Client: The target is an EthD domain-containing protein from leotiomyceta: MPAIITVAYPRPSGEVKFDLQYYLDKHMPLVSKTWGPSGLKSWTITEHSEGPYVIQAILQWESAGAFGTAAATEGGKEIFADVPNFTDLQPIVLTGEVKGTWSA

The starting nanobody, numbered sequentially along its chain, is: DVQLVESGGGLVQPGGSLRLSCAASGFTFSIIIQGWFRQAPGKEREFIGSILVSNGQTFYAVSEKGRFTISRDNSKNTLYLQMNSLRPEDTAVYYCAALAQYGRRVDLYWGQGTLVTVSS

Co-folded model of the target and the binder:
């Protein structure tokens, strides 16, 4: 079953430390290269000017199991080790099975 | 170095329950994510679910939804897997895995596994 993994970075009470340019130019290309062969199908990044989260990543995967397996590889190690290069925020992670879609 | 030791495996009848533990030990580390996998004889290793240690959020493979629950006791550095309504096809060696950080270095660690047998 296709799955969506949502990674959202909470808005801190103080200064937001999130290097969006690095995230888009370095981190997410690393994710694509590393996890594309393992079942990652697409990603979309949103920046939020208001609300409880500042950055959201929406990751489409072949399945939640594909994500779990991919995270347990050497490539997963490299991806998680890169996080301090763009943020000190602690993200939330949501996992959902796709139950419907529509496209225009 | 991080060591992961699984325990709690054993023989259980179908419909039964079992709670697995994975104690993490070592010097000066923080666990980013910790999770459970299993491998049945003749099959590939299968993801069950994991927990993001910083905020306690869990995520599961779809096939295990509703029967298995992951939790963590941060004071004991121990991950748990509560397995209910066990079936013969749940027979496997269950492995704990952790992605742990030491300074700027991140490493992936695996336990030795604990055998769960569900016999009809």
């Amino acid at each position: 079953m296709p799955a969506i993994i949502t990674v959202a970075y909470p808005r801190p009470s103080g200064e937001v430390k999130f290097d969006l340019q690095y995230y888009l130019d370095k981190h997410m290309p690393l994710v694509s290269k590393t996890w594309g062969p393992s079942g990652l199908k697409s990603w979309t990044i949103t920046e939020h000017s208001e609300g409880p989260y500042v950055i959201q990543a929406i990751l489409q995967w072949e399945s939640a199991g594909a994500f779990g397996t991919a995270a347990a590889t050497e490539g997963g190690k490299e991806i998680f080790a890169d996080v301090p290069n763009f943020t000190d925020l602690q993200p939330i992670v949501l996992t959902g099975e796709v139950k419907g879609t529509w496209s225009a | 170095d991080v060591q992961l030791v699984e325990s709690g495996g054993g023989l259980v009848q179908p419909g039964g329950s079992l709670r697995l533990s994975c104690a993490a030990s070592g010097f000066t580390f923080s666990i980013i994510i910790q999770g459970w996998f299993r491998q049945a004889p003749g099959k590939e290793r299968e993801f069950i679910g994991s927990i993001l240690v910083s905020n306690g959020q869990t995520f599961y493979a779809v096939s295990e939804k509703g029967r298995f629950t992951i939790s963590r006791d941060n004071s004991k550095n121990t991950l748990y897997l509560q397995m209910n309504s066990l079936r013969p096809e749940d027979t496997a060696v269950y492995y704990c895995a952790a992605l742990a950080q030491y300074g700027r270095r991140v490493d992936l660690y695996w336990g030795q596994g604990t055998l769960v047998t569900v016999s009809s």

Consultant: Every structure and binding effect discussed here is a prediction, with no measurement behind it.

Client: The first variant is Q101R, in the binder's CDR3, where glutamine only grazes target P84. What happens?

Consultant: Predicted affinity rises, and this becomes the current lead. R101 hydrogen-bonds to the backbone of target F80, probably because the longer arginine can reach a carbonyl that glutamine cannot.

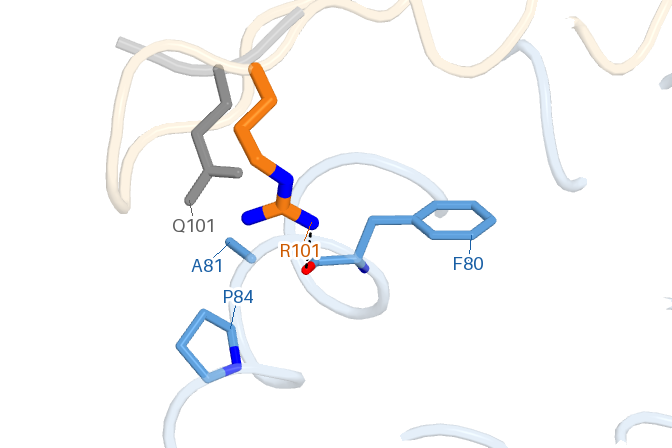
Q101R is shown with the old side chain in gray, the new one in orange, and target F80, A81 and P84 in blue. Each close-up shows one of several predicted models, with close polar atoms joined by dashes; the discussion ignores those that don't recur across predictions.

Client: What about N55E/Q57N in CDR2? N55 hydrogen-bonds to the backbone of target V93, and Q57 rests against T95 on the same strand.

Consultant: The pair is expected to enhance affinity and joins Q101R in the current lead. E55 trades the hydrogen bond for contact with target I92 and V93, while N57 still meets T95. The loop may fit the strand better, but neither replacement can be credited alone.

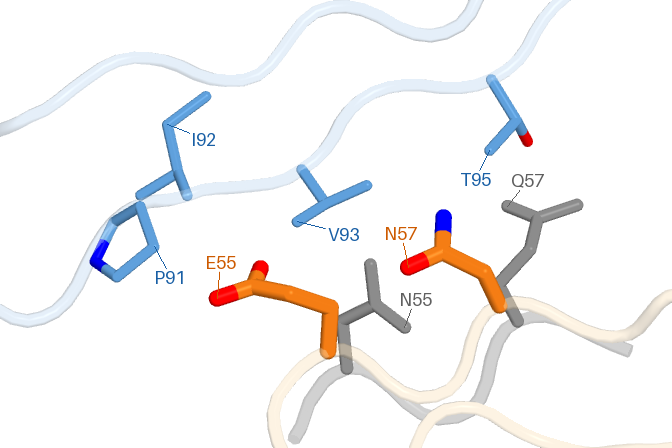
N55E/Q57N appears beside target P91, I92, V93 and T95.

Client: R104 in CDR3 hydrogen-bonds to target N85. How does R104F fare?

Consultant: It is strongly disfavored by the calculation. F104 finds no lasting partner, and binder I33 loses touch with target A72. The likely cost is the hydrogen bond, which a phenyl ring cannot supply.

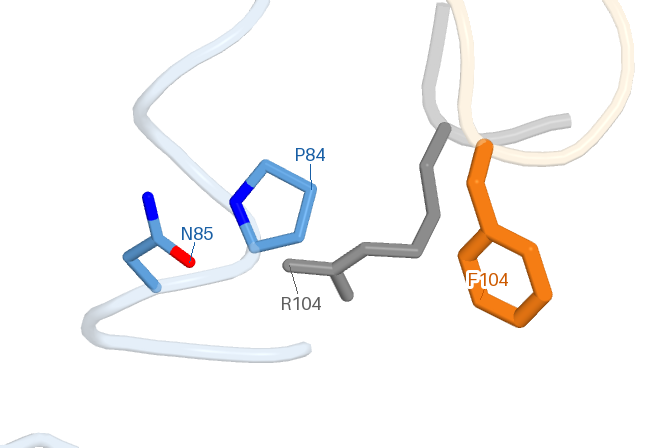
R104F is drawn with target P84 and N85.

Client: And I32Y/V106W? I32 in CDR1 touches target F80, while V106 in CDR3 lies against target K77, F80 and A81.

Consultant: Predicted affinity falls sharply. Y32 only brushes target F80 and P91, and W106 keeps F80 and A81 but loses K77. Binder L108 gains target A72, while binder I33, E55 and N57 all lose contacts. The larger rings may crowd the target helix, though their separate effects are unknown.

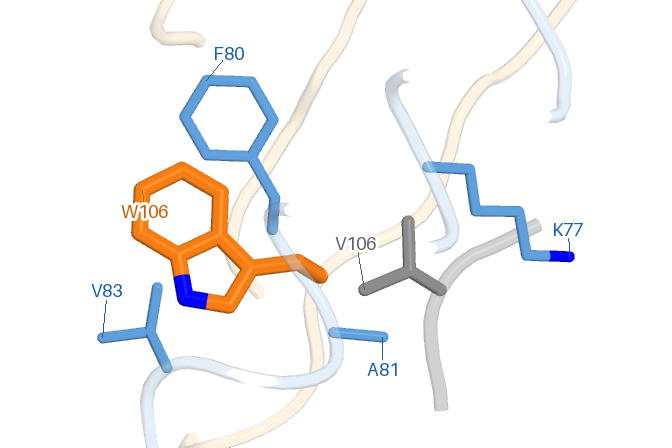
V106W is shown against target K77, F80, A81 and V83.

Client: F59 in CDR2 touches target A64, F67 and G68 on a helix and T95 on a strand. What does F59L do?

Consultant: It is predicted to weaken binding. L59 leaves the helix and meets only target V93, L94 and T95. Other contacts shift too, with binder I33 losing target A71 and A72. Leucine seems too small to span helix and strand as the ring does.

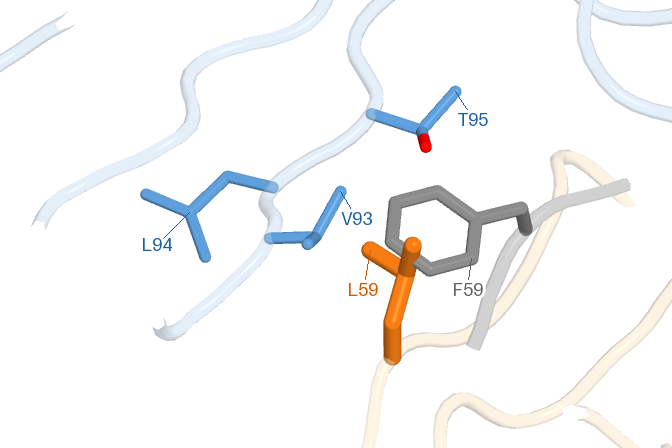
F59L appears near target V93, L94 and T95, with the old binder laid onto the new pose.

Client: R101Q puts glutamine back where arginine bonds to the backbone of target F80. What follows?

Consultant: The reversal is expected to reduce affinity greatly. Q101 holds no stable contact, and packing changes around binder I33, E55 and L108. This supports the idea that arginine's reach matters, although the contacts do not clearly explain why the loss exceeds the earlier gain.

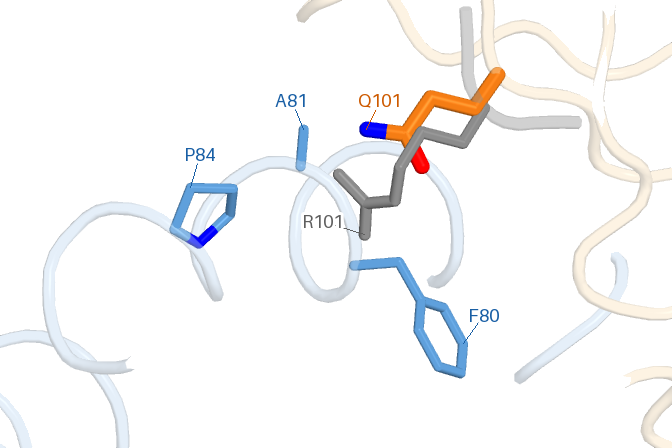
R101Q is drawn beside target F80, A81 and P84.

Client: How about F59Y/D107Y? F59 sits against target A64, F67, G68 and T95, and D107 in CDR3 forms a salt bridge with target K77.

Consultant: The calculation heavily disfavors this variant. It yields no reliable binding arrangement, so new contacts cannot be described. An added hydroxyl at 59, or added bulk and lost charge at 107, could be responsible.

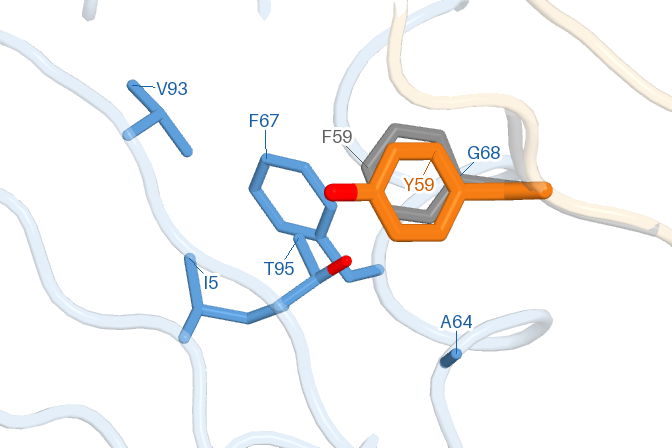
F59Y is shown with target I5, A64, F67, G68, V93 and T95, with the variant laid onto the earlier design's pose.

Client: What if R101S puts serine in place of the arginine bonded to target F80?

Consultant: Predicted affinity falls steeply. S101 makes no persistent contact, presumably because its hydroxyl sits on too short a side chain to reach the target backbone.

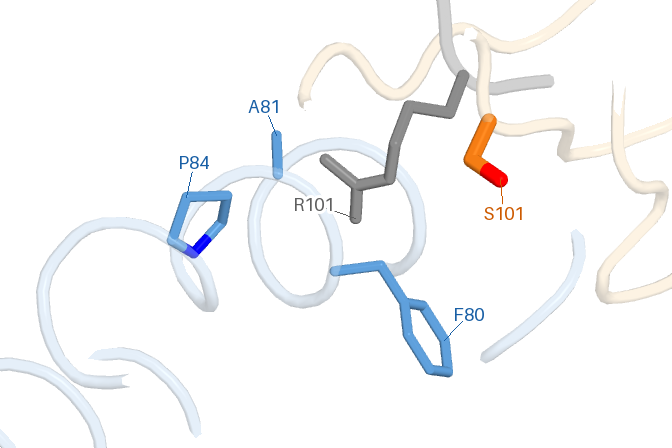
R101S appears with target F80, A81 and P84.

Client: In CDR3, L99 contacts target G76, K77 and F80, and L108 contacts target T73 and E74. What comes of L99D/L108S?

Consultant: It is predicted to weaken binding severely, and no dependable placement of the binder emerges. Swapping both leucines for small polar residues probably removes hydrophobic packing, and burying aspartate is costly even near a lysine. The two effects cannot be separated.

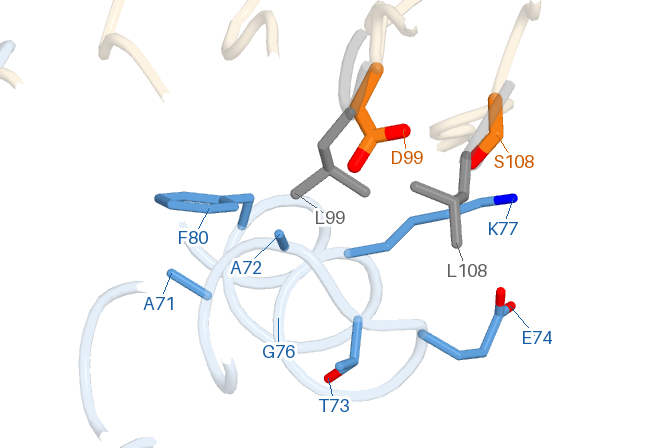
L99D/L108S is drawn among target A71, A72, T73, E74, G76, K77 and F80.

Client: I33 in CDR1 nestles against target A71, A72 and F80. What is the result of I33V?

Consultant: It is expected to enhance affinity greatly, so the current lead now carries I33V/N55E/Q57N/Q101R. V33 keeps the same partners, but contacts change elsewhere. Binder F37 meets target T73, binder E55 leaves target I92 and hydrogen-bonds to Q90, and binder N57 moves from target T95 to V93. The salt bridge from binder D107 to target K77 disappears. Trimming one carbon may let the whole surface settle more comfortably.

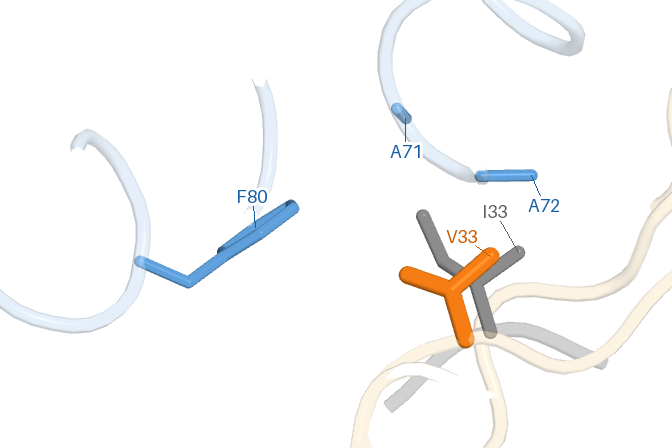
I33V is shown against target A71, A72 and F80.

Client: In this lead, R101 bonds to the backbone of target F80 and also touches P84. How does R101S do here?

Consultant: Again it is strongly disfavored by the calculation. Serine has no steady hold on the target, which suggests that the fit with V33 still depends on arginine's reach.

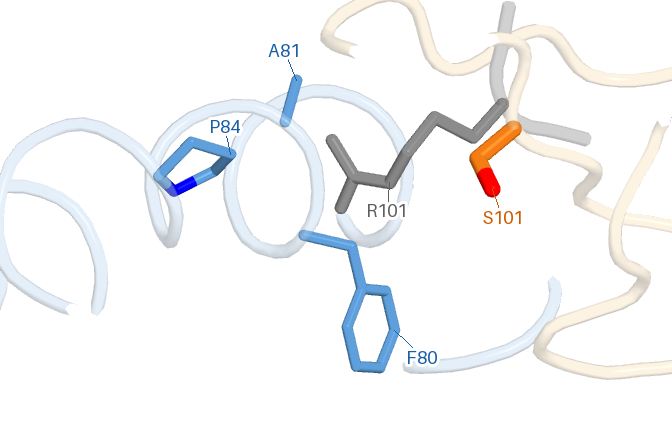
R101S in the V33 binder appears beside target F80, A81 and P84.

Client: And L99I? The binder's leucine lies against target A72, G76, K77 and F80.

Consultant: Predicted affinity falls. I99 touches the same residues, so its own contacts do not explain the result. In CDR2, E55 regains target I92, but the hydrogen bonds to target Q90 and V93 vanish. Branching closer to the backbone may nudge the binder out of position.

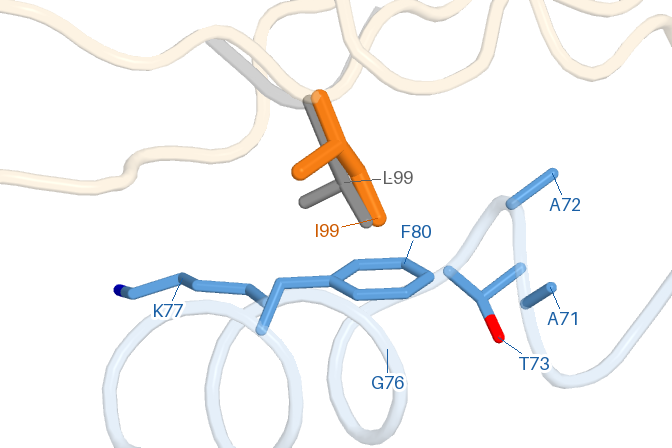
L99I is drawn with target A71, A72, T73, G76, K77 and F80.

Client: S50 in CDR2 hydrogen-bonds to the backbone of target G68. What does S50D bring?

Consultant: It is expected to reduce affinity substantially. D50 still touches G68 but without the bond, and binder V33, F37 and L108 lose contacts, although binder L52 gains target F67. Charged aspartate cannot donate a hydrogen bond to a carbonyl and is probably hard to bury here.

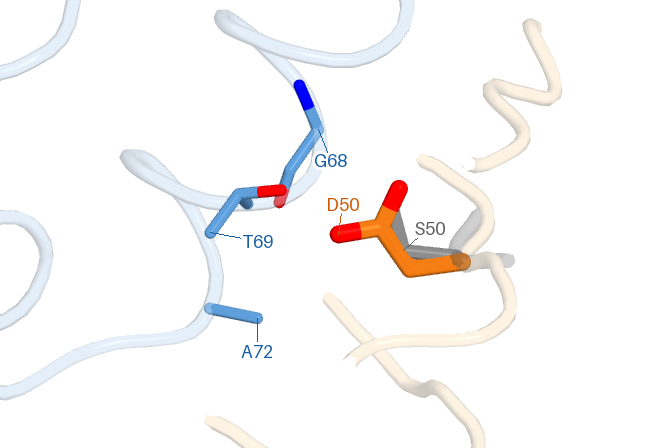
S50D appears next to target G68, T69 and A72.

Client: What about L108Y, where the binder's leucine touches target T73, E74 and K77?

Consultant: A large fall in affinity is predicted. Y108 keeps T73 and E74 and hydrogen-bonds to the backbone of target A72, but it loses K77, and binder L99 loses A72. The ring may intrude on that neighboring leucine's space, costing more than the new bond returns.

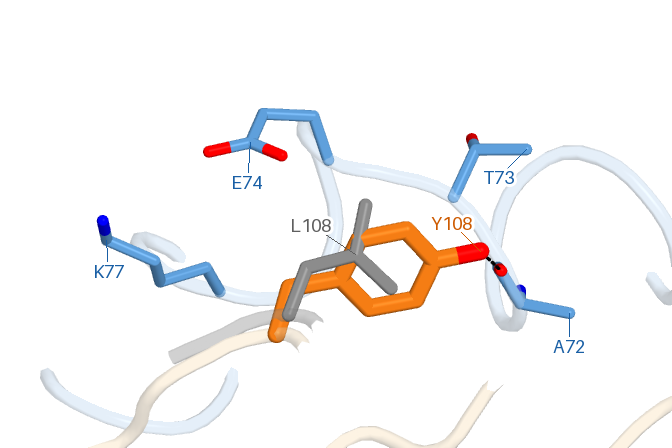
L108Y is shown with target A72, T73, E74 and K77.

Client: Binder V33 sits against target A71, A72 and F80. How does V33Q compare?

Consultant: It is predicted to weaken binding markedly. Q33 keeps both alanines and bonds to the backbone of A72, but loses F80, while binder S50 loses its bond to target G68. Together with the isoleucine result, this suggests a tight space suited to a small nonpolar side chain.

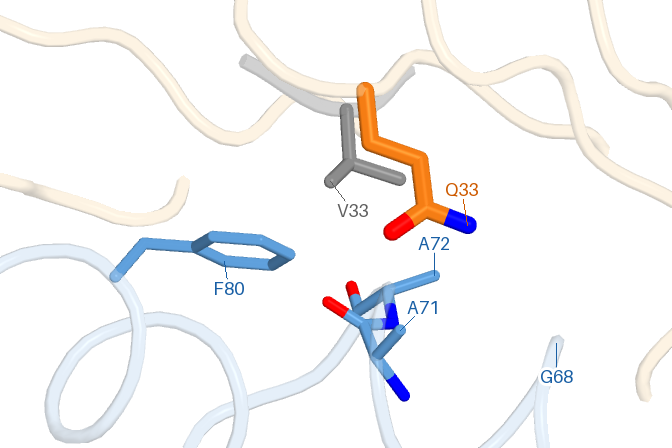
V33Q is drawn beside target G68, A71, A72 and F80.

Client: And N57D/F59Y? N57 touches target V93 and bonds to its backbone, while F59 contacts target A64, F67, G68 and T95.

Consultant: The calculation disfavors the pair by a wide margin. Y59 keeps those partners and adds a hydrogen bond to T95, but D57 only skims V93 and T95. Binder V33, E55 and L99 also lose contacts. Losing asparagine's amide donor is a plausible cause, yet tyrosine also appears in the earlier disfavored pair, so either replacement could be at fault.

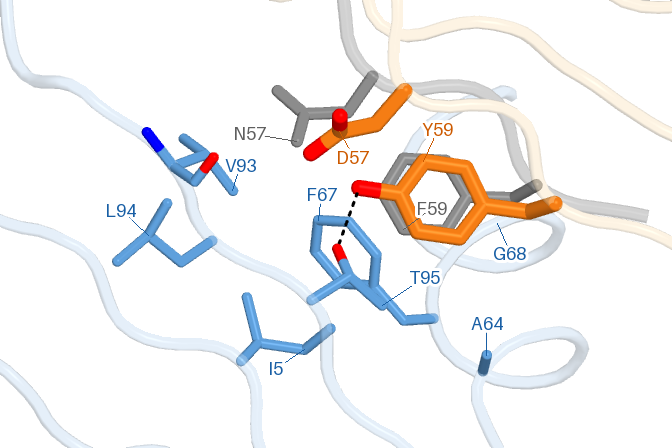
N57D/F59Y appears among target I5, A64, F67, G68, V93, L94 and T95.

Client: Which design comes out best overall?

Consultant: The one carrying I33V/N55E/Q57N/Q101R, whose predicted affinity is far above the starting design's and whose interface is modelled with confidence. Its sequence is: DVQLVESGGGLVQPGGSLRLSCAASGFTFSIIVQGWFRQAPGKEREFIGSILVSEGNTFYAVSEKGRFTISRDNSKNTLYLQMNSLRPEDTAVYYCAALARYGRRVDLYWGQGTLVTVSS

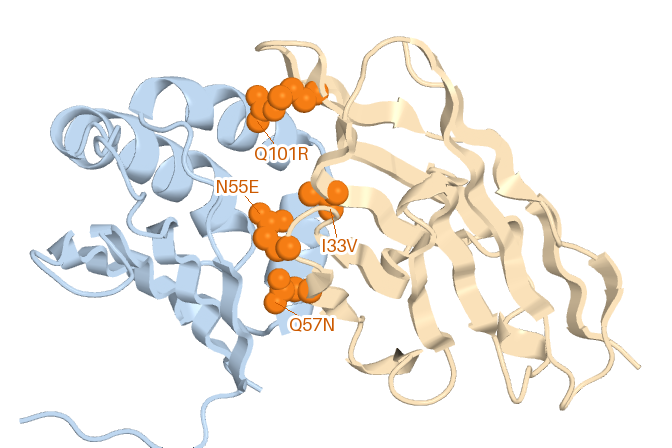
The final complex shows the target in pale blue and the binder in pale orange, with side chains that differ from the start as orange spheres.

Client: So what does this target want from a binder?

Consultant: The predictions favor compact hydrophobic side chains against the target's mostly helical stretch from A71 to A81. That means valine at binder position 33 and leucines at 99 and 108, alongside I32 and V106. Phenylalanine at binder 59 spans helix and strand, while binder F37, F47 and L52 add packing whose importance no variant tests.

Around that core, the predictions favor hydrogen-bond donors of suitable length. Binder S50 reaches the backbone of target G68, binder R101 the backbone of target F80, and binder R104 target N85. Binder E55 and N57, favored as a pair, bond to target Q90 and V93. Binder K65 forms an untested salt bridge with target E97, whereas the bridge to target K77 appears dispensable.

The calculation disfavors shortening binder R101, replacing R104 with phenylalanine, shrinking F59 to leucine and changing the branching of L99. It also disfavors the variants with aspartate at binder 50, 57 or 99 and those with large rings at 32, 106, 107 or 108, though only 50 and 108 are tested singly. An extra hydrogen bond, as with Q33 or Y108, is not expected to help when it disturbs the packing around it.